The target is the pyocin activator protein PrtN from Xanthomonadaceae.

Target sequence: MTDPKTIETDSRTLFLLLAEFGTGYIPVDKCAHHFGMETEEAKRAAKRQALPVPTFRLGSQKSPWLISAEILAFYIDTKRKAAEDEWAKLRCSLRGGGVTIVEHHAKK

Starting minibinder: MSEGMRRLARLLRLVIREAKRFPDHMEKIKAERAKHGLKITDEQAVLNNLQGEDFREFKEVAMRKRGVNEKEWKEVIEMLLREYA

Folding the sequences together gives this model.
Amino acid sequence: MTDPKTIETDSRTLFLLLAEFGTGYIPVDKCAHHFGMETEEAKRAAKRQALPVPTFRLGSQKSPWLISAEILAFYIDTKRKAAEDEWAKLRCSLRGGGVTIVEHHAKK
Amino acid sequence: MSEGMRRLARLLRLVIREAKRFPDHMEKIKAERAKHGLKITDEQAVLNNLQGEDFREFKEVAMRKRGVNEKEWKEVIEMLLREYA
Repeated sequence: MTDPKTIETDSRTLFLLLAEFGTGYIPVDKCAHHFGMETEEAKRAAKRQALPVPTFRLGSQKSPWLISAEILAFYIDTKRKAAEDEWAKLRCSLRGGGVTIVEHHAKK
Repeated sequence: MSEGMRRLARLLRLVIREAKRFPDHMEKIKAERAKHGLKITDEQAVLNNLQGEDFREFKEVAMRKRGVNEKEWKEVIEMLLREYA
């Protein structure tokens, strides 16, 4: 099975998350804004498994709820890809022709 | 070594460990090692890859969040290249 090369999850999003947070397991209270939530709201959602990504704790009941940076990166990439596809469809509809997203990615 | 440099070293060690878990980055490691006749380690290859254009944004974020300048970045990279030799 061959994955699409232009939108396949790659290491860049994960490494950016690691650069920002310094850990592969991000406390929910530090990344609540990714879900449009206040910190306490996100922590309650984590306990209920109501966030769009799995949450877990490594220790006792007092340990923080964590999200895997790897899974968060995949979630971000998935949402980004969906947005890029929607954007391209709207621009193709307005211009009557194939606008390619590759141009955006190639700007580096 | 400053606190920012210590934080950067910790980040880069973490990235090296995580990079080996991704098929896309393992391909980049293989390519970089082939360019050096397999004389460099996987870890050194990751460090080389992180200095390339594909990871420019990573470098910028890593430096900004840790308050390190270009000279300090290069010093940490060189230290780790020796460590992973």

Nothing here was tested at the bench: all structures and all effects on binding are model predictions.

R21E/A62M is made on the starting design, which serves as the reference, the best design so far. Binder R21 forms a salt bridge with target E70, and A62 only grazes target A19. The mutant is predicted to bind the target less well than the reference and is dropped. E21 has no steady contact, while M62 presses on target A19 and binder R66 stops packing there. Charge reversal near an acidic residue and crowding by methionine are both plausible causes.

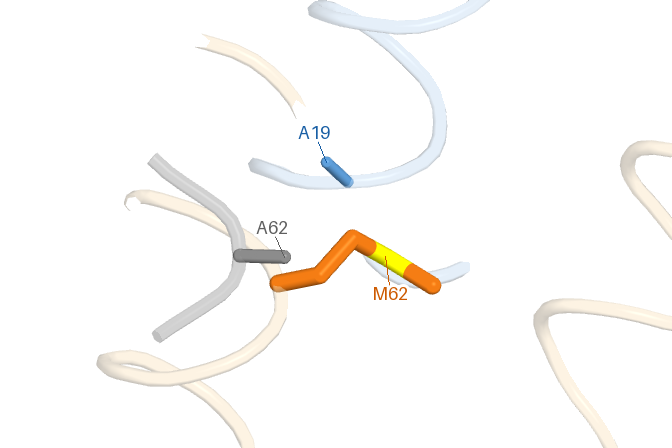
A62M beside target A19, with the old side chain in gray, the new one in orange and target residues in blue. Here and below, any dashes link polar atoms that lie close in one sampled model; the text goes by what most predictions agree on, which may be fewer bonds.

L11K changes a helix 1 leucine that packs against target L18 and A19. Predicted binding is severely impaired, and the reference stands. The binder adopts a different pose, with K11 hydrogen bonding to the backbone of target A19 and E20. A charged amine is probably a poor substitute for leucine on this nonpolar patch.

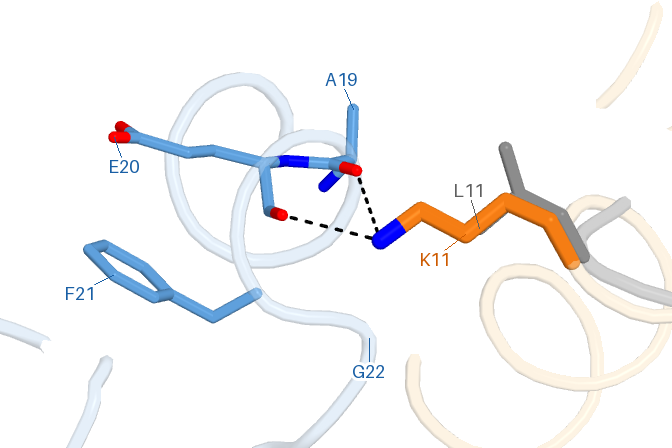
L11K near target A19, E20, F21 and G22, with the old binder laid onto the new pose.

W73F/L81K alters two residues in binder helix 5, neither in steady contact with the target. As a result, computed affinity is essentially neither gained nor lost, and the pair is not kept. The new side chains also stay off the target, which likely explains the tolerance. A salt bridge appears between binder K65 and target E20, with no evident benefit.

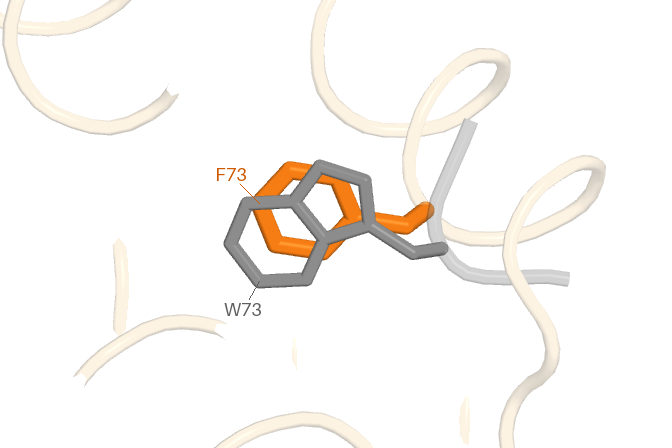
W73F, with no target residue close enough to be drawn.

E57Y/V61S lies in binder helix 4, where E57 rests on target L16 and V61 on target L16 and A19. Benchmarked against the reference, the mutant ranks far lower for predicted binding and is discarded. Y57 still packs on L16, but S61 hardly reaches either partner, and binder D24 loses its hydrogen bond to the target S11 backbone. Replacing valine with a small polar group may leave the nonpolar surface poorly covered, though the tyrosine could share the blame.

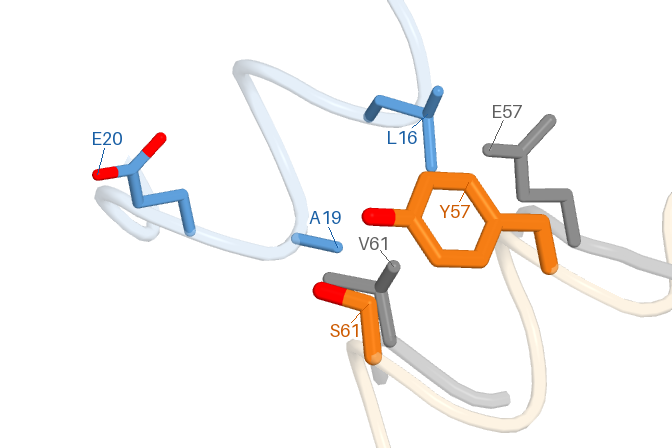
V61S and E57Y with target L16, A19 and E20.

E18Y/H25M replaces binder E18, which packs on target L18 close to the like charge of target E70, and binder H25, which hydrogen bonds to target S11. The pair is expected to strengthen the complex and becomes the new reference. Y18 packs against target L14, L18 and E70, while M25 lies on target S11 and F15. Relief of charge repulsion and wider nonpolar coverage probably outweigh the lost hydrogen bond, but neither substitution is tested alone.

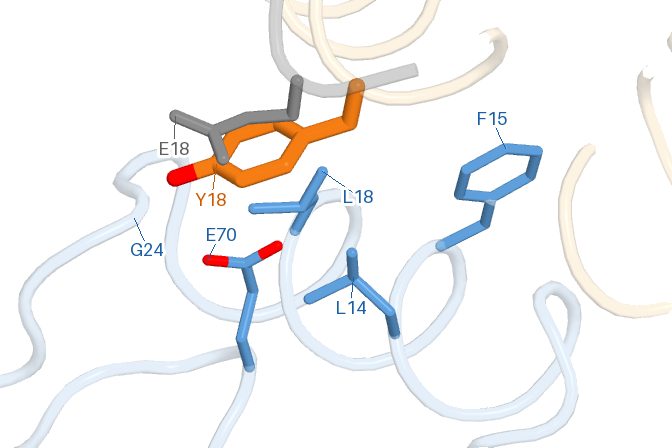
E18Y with target L14, F15, L18, G24 and E70.

F58K changes the helix 4 phenylalanine that sits on target F15 and A19. Applied to this binder, it yields a far looser predicted complex and is rejected. The model cannot place the mutant with confidence, so no new contacts can be described. The ring is likely a central anchor, and lysine would bring a charge into a greasy site.

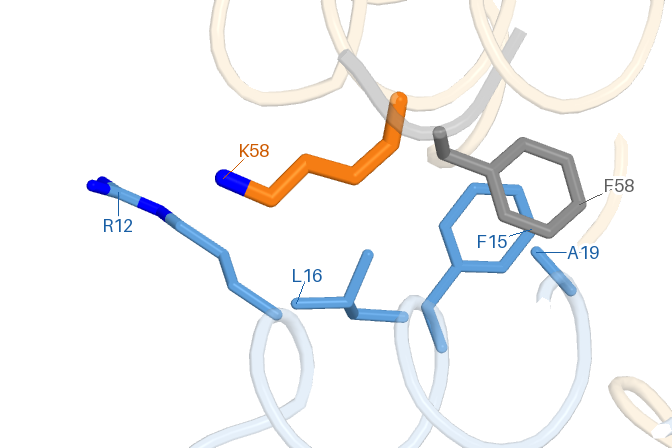
F58K with target R12, F15, L16 and A19.

F22R sits in the loop after binder helix 1, where the phenylalanine touches target T9, D10, S11 and L14. The mutant is predicted to be a better binder than the reference and takes its place. R22 still packs on L14, and adds a hydrogen bond to target S11 and a salt bridge to target E70. Arginine seems to suit this mixed surface, offering an aliphatic stem to the leucine and a charged tip to the polar groups.

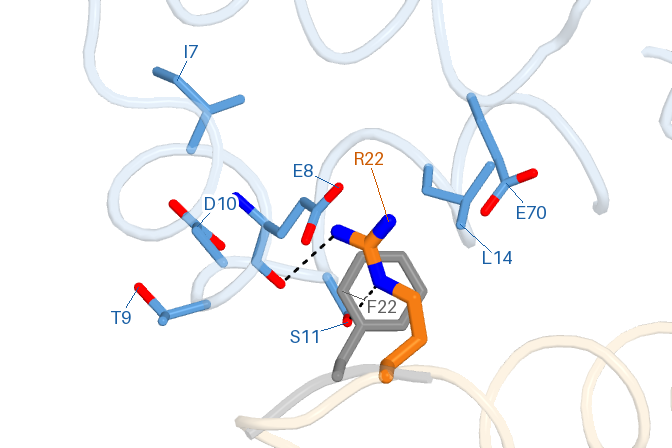
F22R with target I7, E8, T9, D10, S11, L14 and E70.

R21F/R66S removes two binder arginines: R21 pairs with target E70, and R66 packs on target A19 and hydrogen bonds to its backbone. Modelled binding is about unchanged, so the reference stays. Neither F21 nor S66 holds a steady contact. Both arginines appear dispensable here, although small packing gains, such as binder L14 against target L18, may offset their loss.

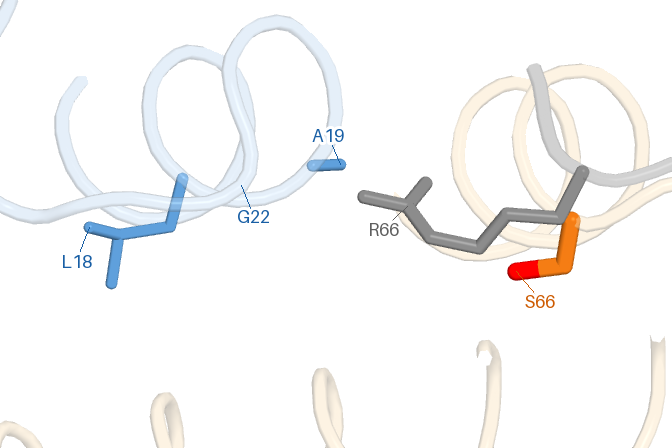
R66S with target L18, A19 and G22.

L11I/D24Q changes binder L11, on target L18 and A19, and binder D24, which packs on target T9 and hydrogen bonds to the side chain and backbone of target S11. Predicted affinity neither rises nor falls appreciably, and the mutant is set aside. I11 moves onto target G22, while Q24 finds packing and hydrogen bonds at target K5 and E8. The new contacts may compensate for the old ones, and for the lost salt bridge between binder R22 and target E70.

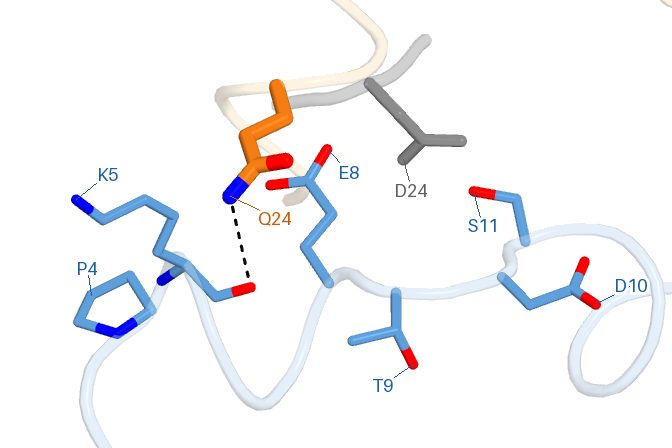
D24Q with target P4, K5, E8, T9, D10 and S11.

P23A replaces a proline at the start of binder helix 2 that has no steady target contact. The mutant ranks level with the reference for predicted binding and is not carried forward. A23 stays off the target too, and the proline's rigidity is apparently not needed to position its neighbors.

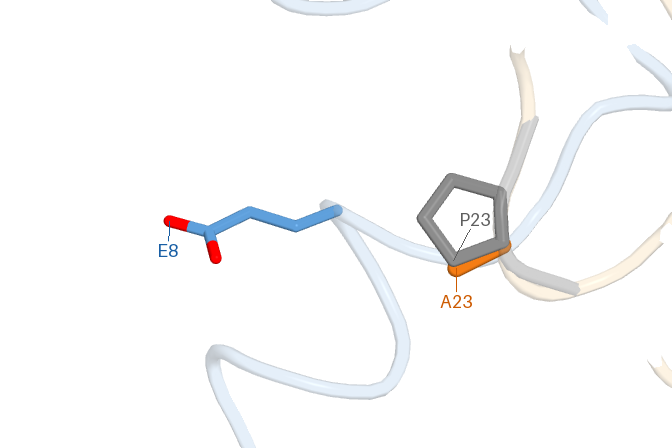
P23A near target E8.

R21K keeps the positive charge of the binder residue that pairs with target E70. It is expected to leave the complex about as stable as before, and the reference is retained. K21 makes no steady contact, and binder R22 also loses its bridge to E70. These salt bridges therefore seem to contribute little on their own, perhaps because water competes for the charges.

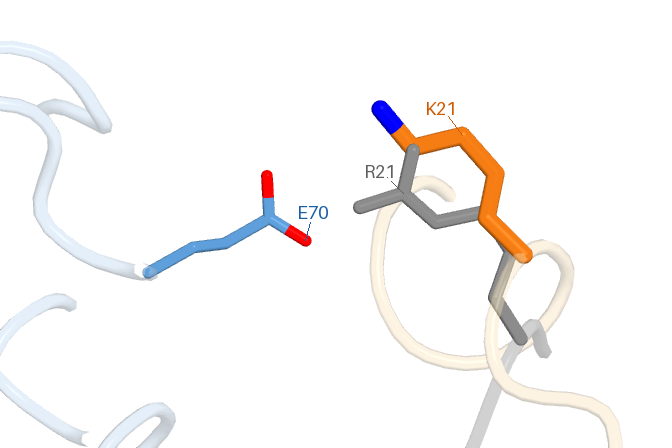
R21K near target E70.

L11F/A19I enlarges two residues of binder helix 1: L11, against target L18 and A19, and A19, against target F15. This yields a looser binder in the model, and it is dropped. F11 extends to target G22 and I19 to target I7, but the pose shifts and binder V15 and Y18 both come off target L18. The added bulk probably displaces a helix that already fits, though which substitution is responsible is unresolved.

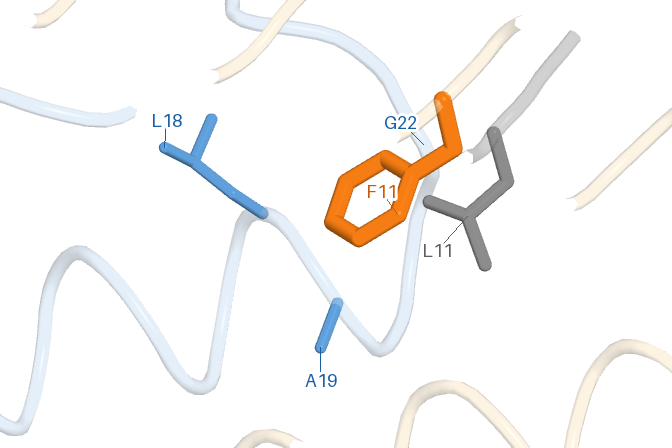
L11F with target L18, A19 and G22.

K65M changes a helix 4 lysine that lies against target E20. The mutant is predicted to be about as good a binder as the reference, which remains in place. M65 only brushes target A19 and E20, suggesting a peripheral position where the charge matters little.

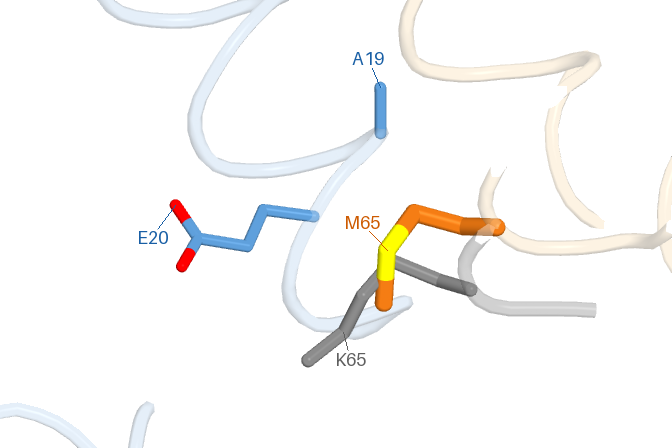
K65M with target A19 and E20.

A19S/D54N alters binder A19, which packs on target F15, and loop residue D54, which just reaches target R12. Computed binding is effectively unchanged, and the pair is not adopted. S19 only skims F15, and N54 remains at the fringe of R12. Serine is probably small enough to fit in place of alanine, and the charge at binder position 54 appears unimportant.

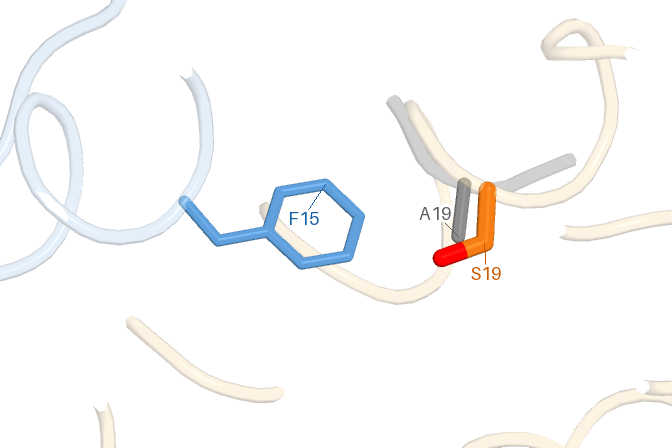
A19S beside target F15.

A19L/D24V again changes the binder alanine on target F15, together with the aspartate that touches target T9 and hydrogen bonds to target S11. Much of the predicted affinity is lost, and the reference holds. L19 packs on F15, but binder M25 is no longer against that ring and binder R22 leaves target L14. V24 merely grazes target E8. Leucine may crowd its neighbors, and valine, unlike glutamine, has no polar side chain to form replacement hydrogen bonds. Either could account for the result.

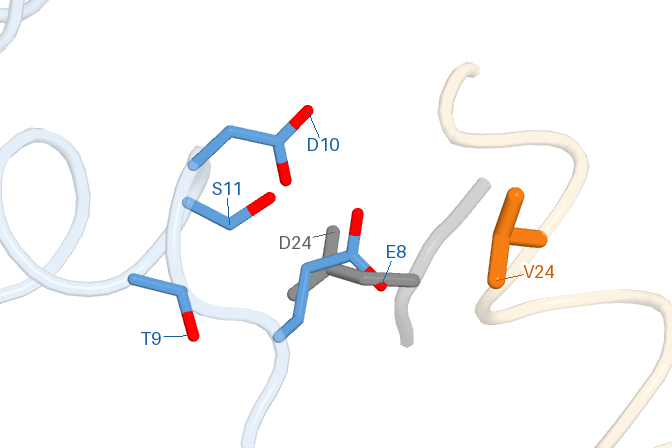
D24V with target E8, T9, D10 and S11.

A62I enlarges the helix 4 alanine that lies just within reach of target A19. Against the reference, it ranks far lower for predicted binding and is discarded. I62 packs on A19, but binder R66 stops doing so and binder R22 loses its bridge to target E70. Both losses are tolerated in other mutants, so the contacts alone do not explain the drop. A tight space that cannot take a larger side chain would fit both this result and the A62M mutant.

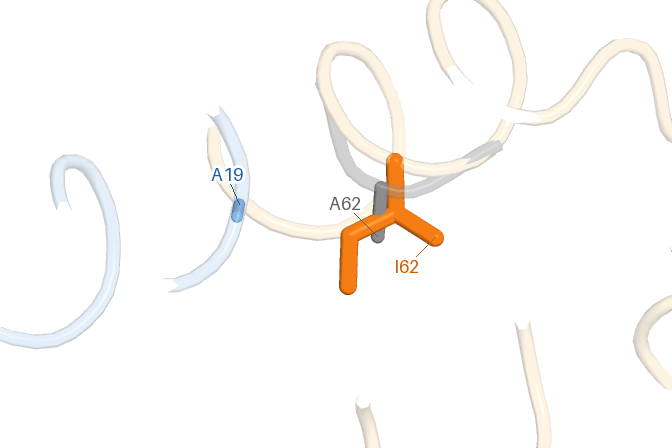
A62I beside target A19.

D54M/V61I changes binder D54, at the edge of target R12, and binder V61, on target L16 and A19. The pair is expected to leave the complex about as strong as it was and is not kept. M54 reaches target D10, and I61 packs on target A19 while binder E57 takes up L16 and pairs with target R12. Set beside the V61S mutant, this suggests that position 61 accepts a modest size change if it stays hydrophobic.

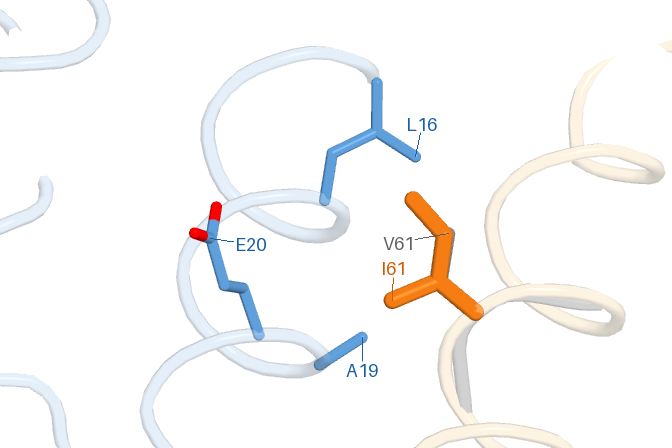
V61I with target L16, A19 and E20.

E57R/F58Y changes neighbors in binder helix 4: E57 lightly touches target L16, and F58 packs on target F15 and A19. The result is a looser predicted binder, so the reference is kept. R57 packs on L16 and Y58 retains both partners, while binder D24 loses target T9 and the S11 backbone, and binder R22 loses target E70. A hydroxyl in a nonpolar site, or a new positive charge near target R12, might be responsible, but the two are not separated.

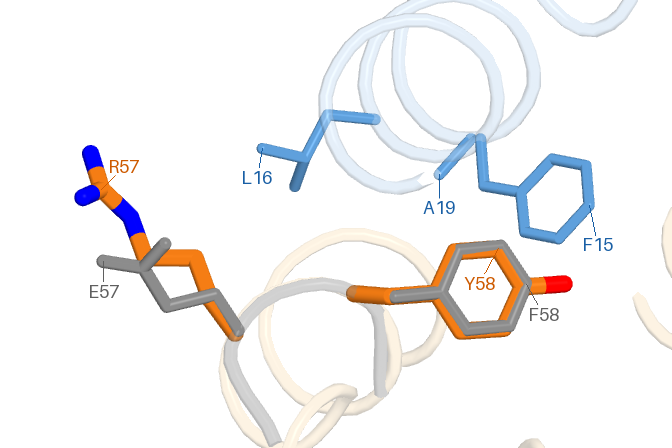
F58Y and E57R with target F15, L16 and A19.

The best design overall carries E18Y/F22R/H25M. It is predicted to bind far better than the starting design, with a confidently modelled interface.

Final sequence: MSEGMRRLARLLRLVIRYAKRRPDMMEKIKAERAKHGLKITDEQAVLNNLQGEDFREFKEVAMRKRGVNEKEWKEVIEMLLREYA

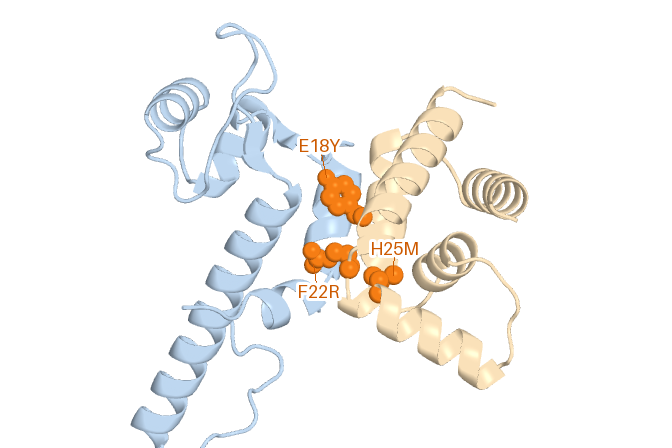
The final complex, with the target in pale blue, the binder in pale orange and the side chains that differ from the start as orange spheres.

The predictions favor a binder that covers the nonpolar face of the target helix bearing L14, F15, L16, L18 and A19. Binder F58 and L11 appear to anchor this coverage, supported by V15, L50, F55 and V61. Phenylalanine is favored at 58, and medium aliphatic side chains at 11 and 61. The computed gains come from tyrosine at 18 together with methionine at 25, which extend the packing and remove an acid near target E70, and from arginine at 22, which spans target S11, L14 and E70. Position 24 seems best served by a polar residue able to form hydrogen bonds.

The predictions disfavor lysine at binder positions 11 and 58, and anything bulky at 62. Less certainly, because the substitutions came in pairs, they favor a small residue at 19 and argue against serine at 61, valine at 24 and tyrosine at 58. Binder positions 23, 54, 65, 66, 73 and 81 tolerate the changes tried, as does 21, with the possible exception of an acid. Added contacts alone do not promise better predicted binding, since larger side chains often touch more of this target while disturbing the fit around them.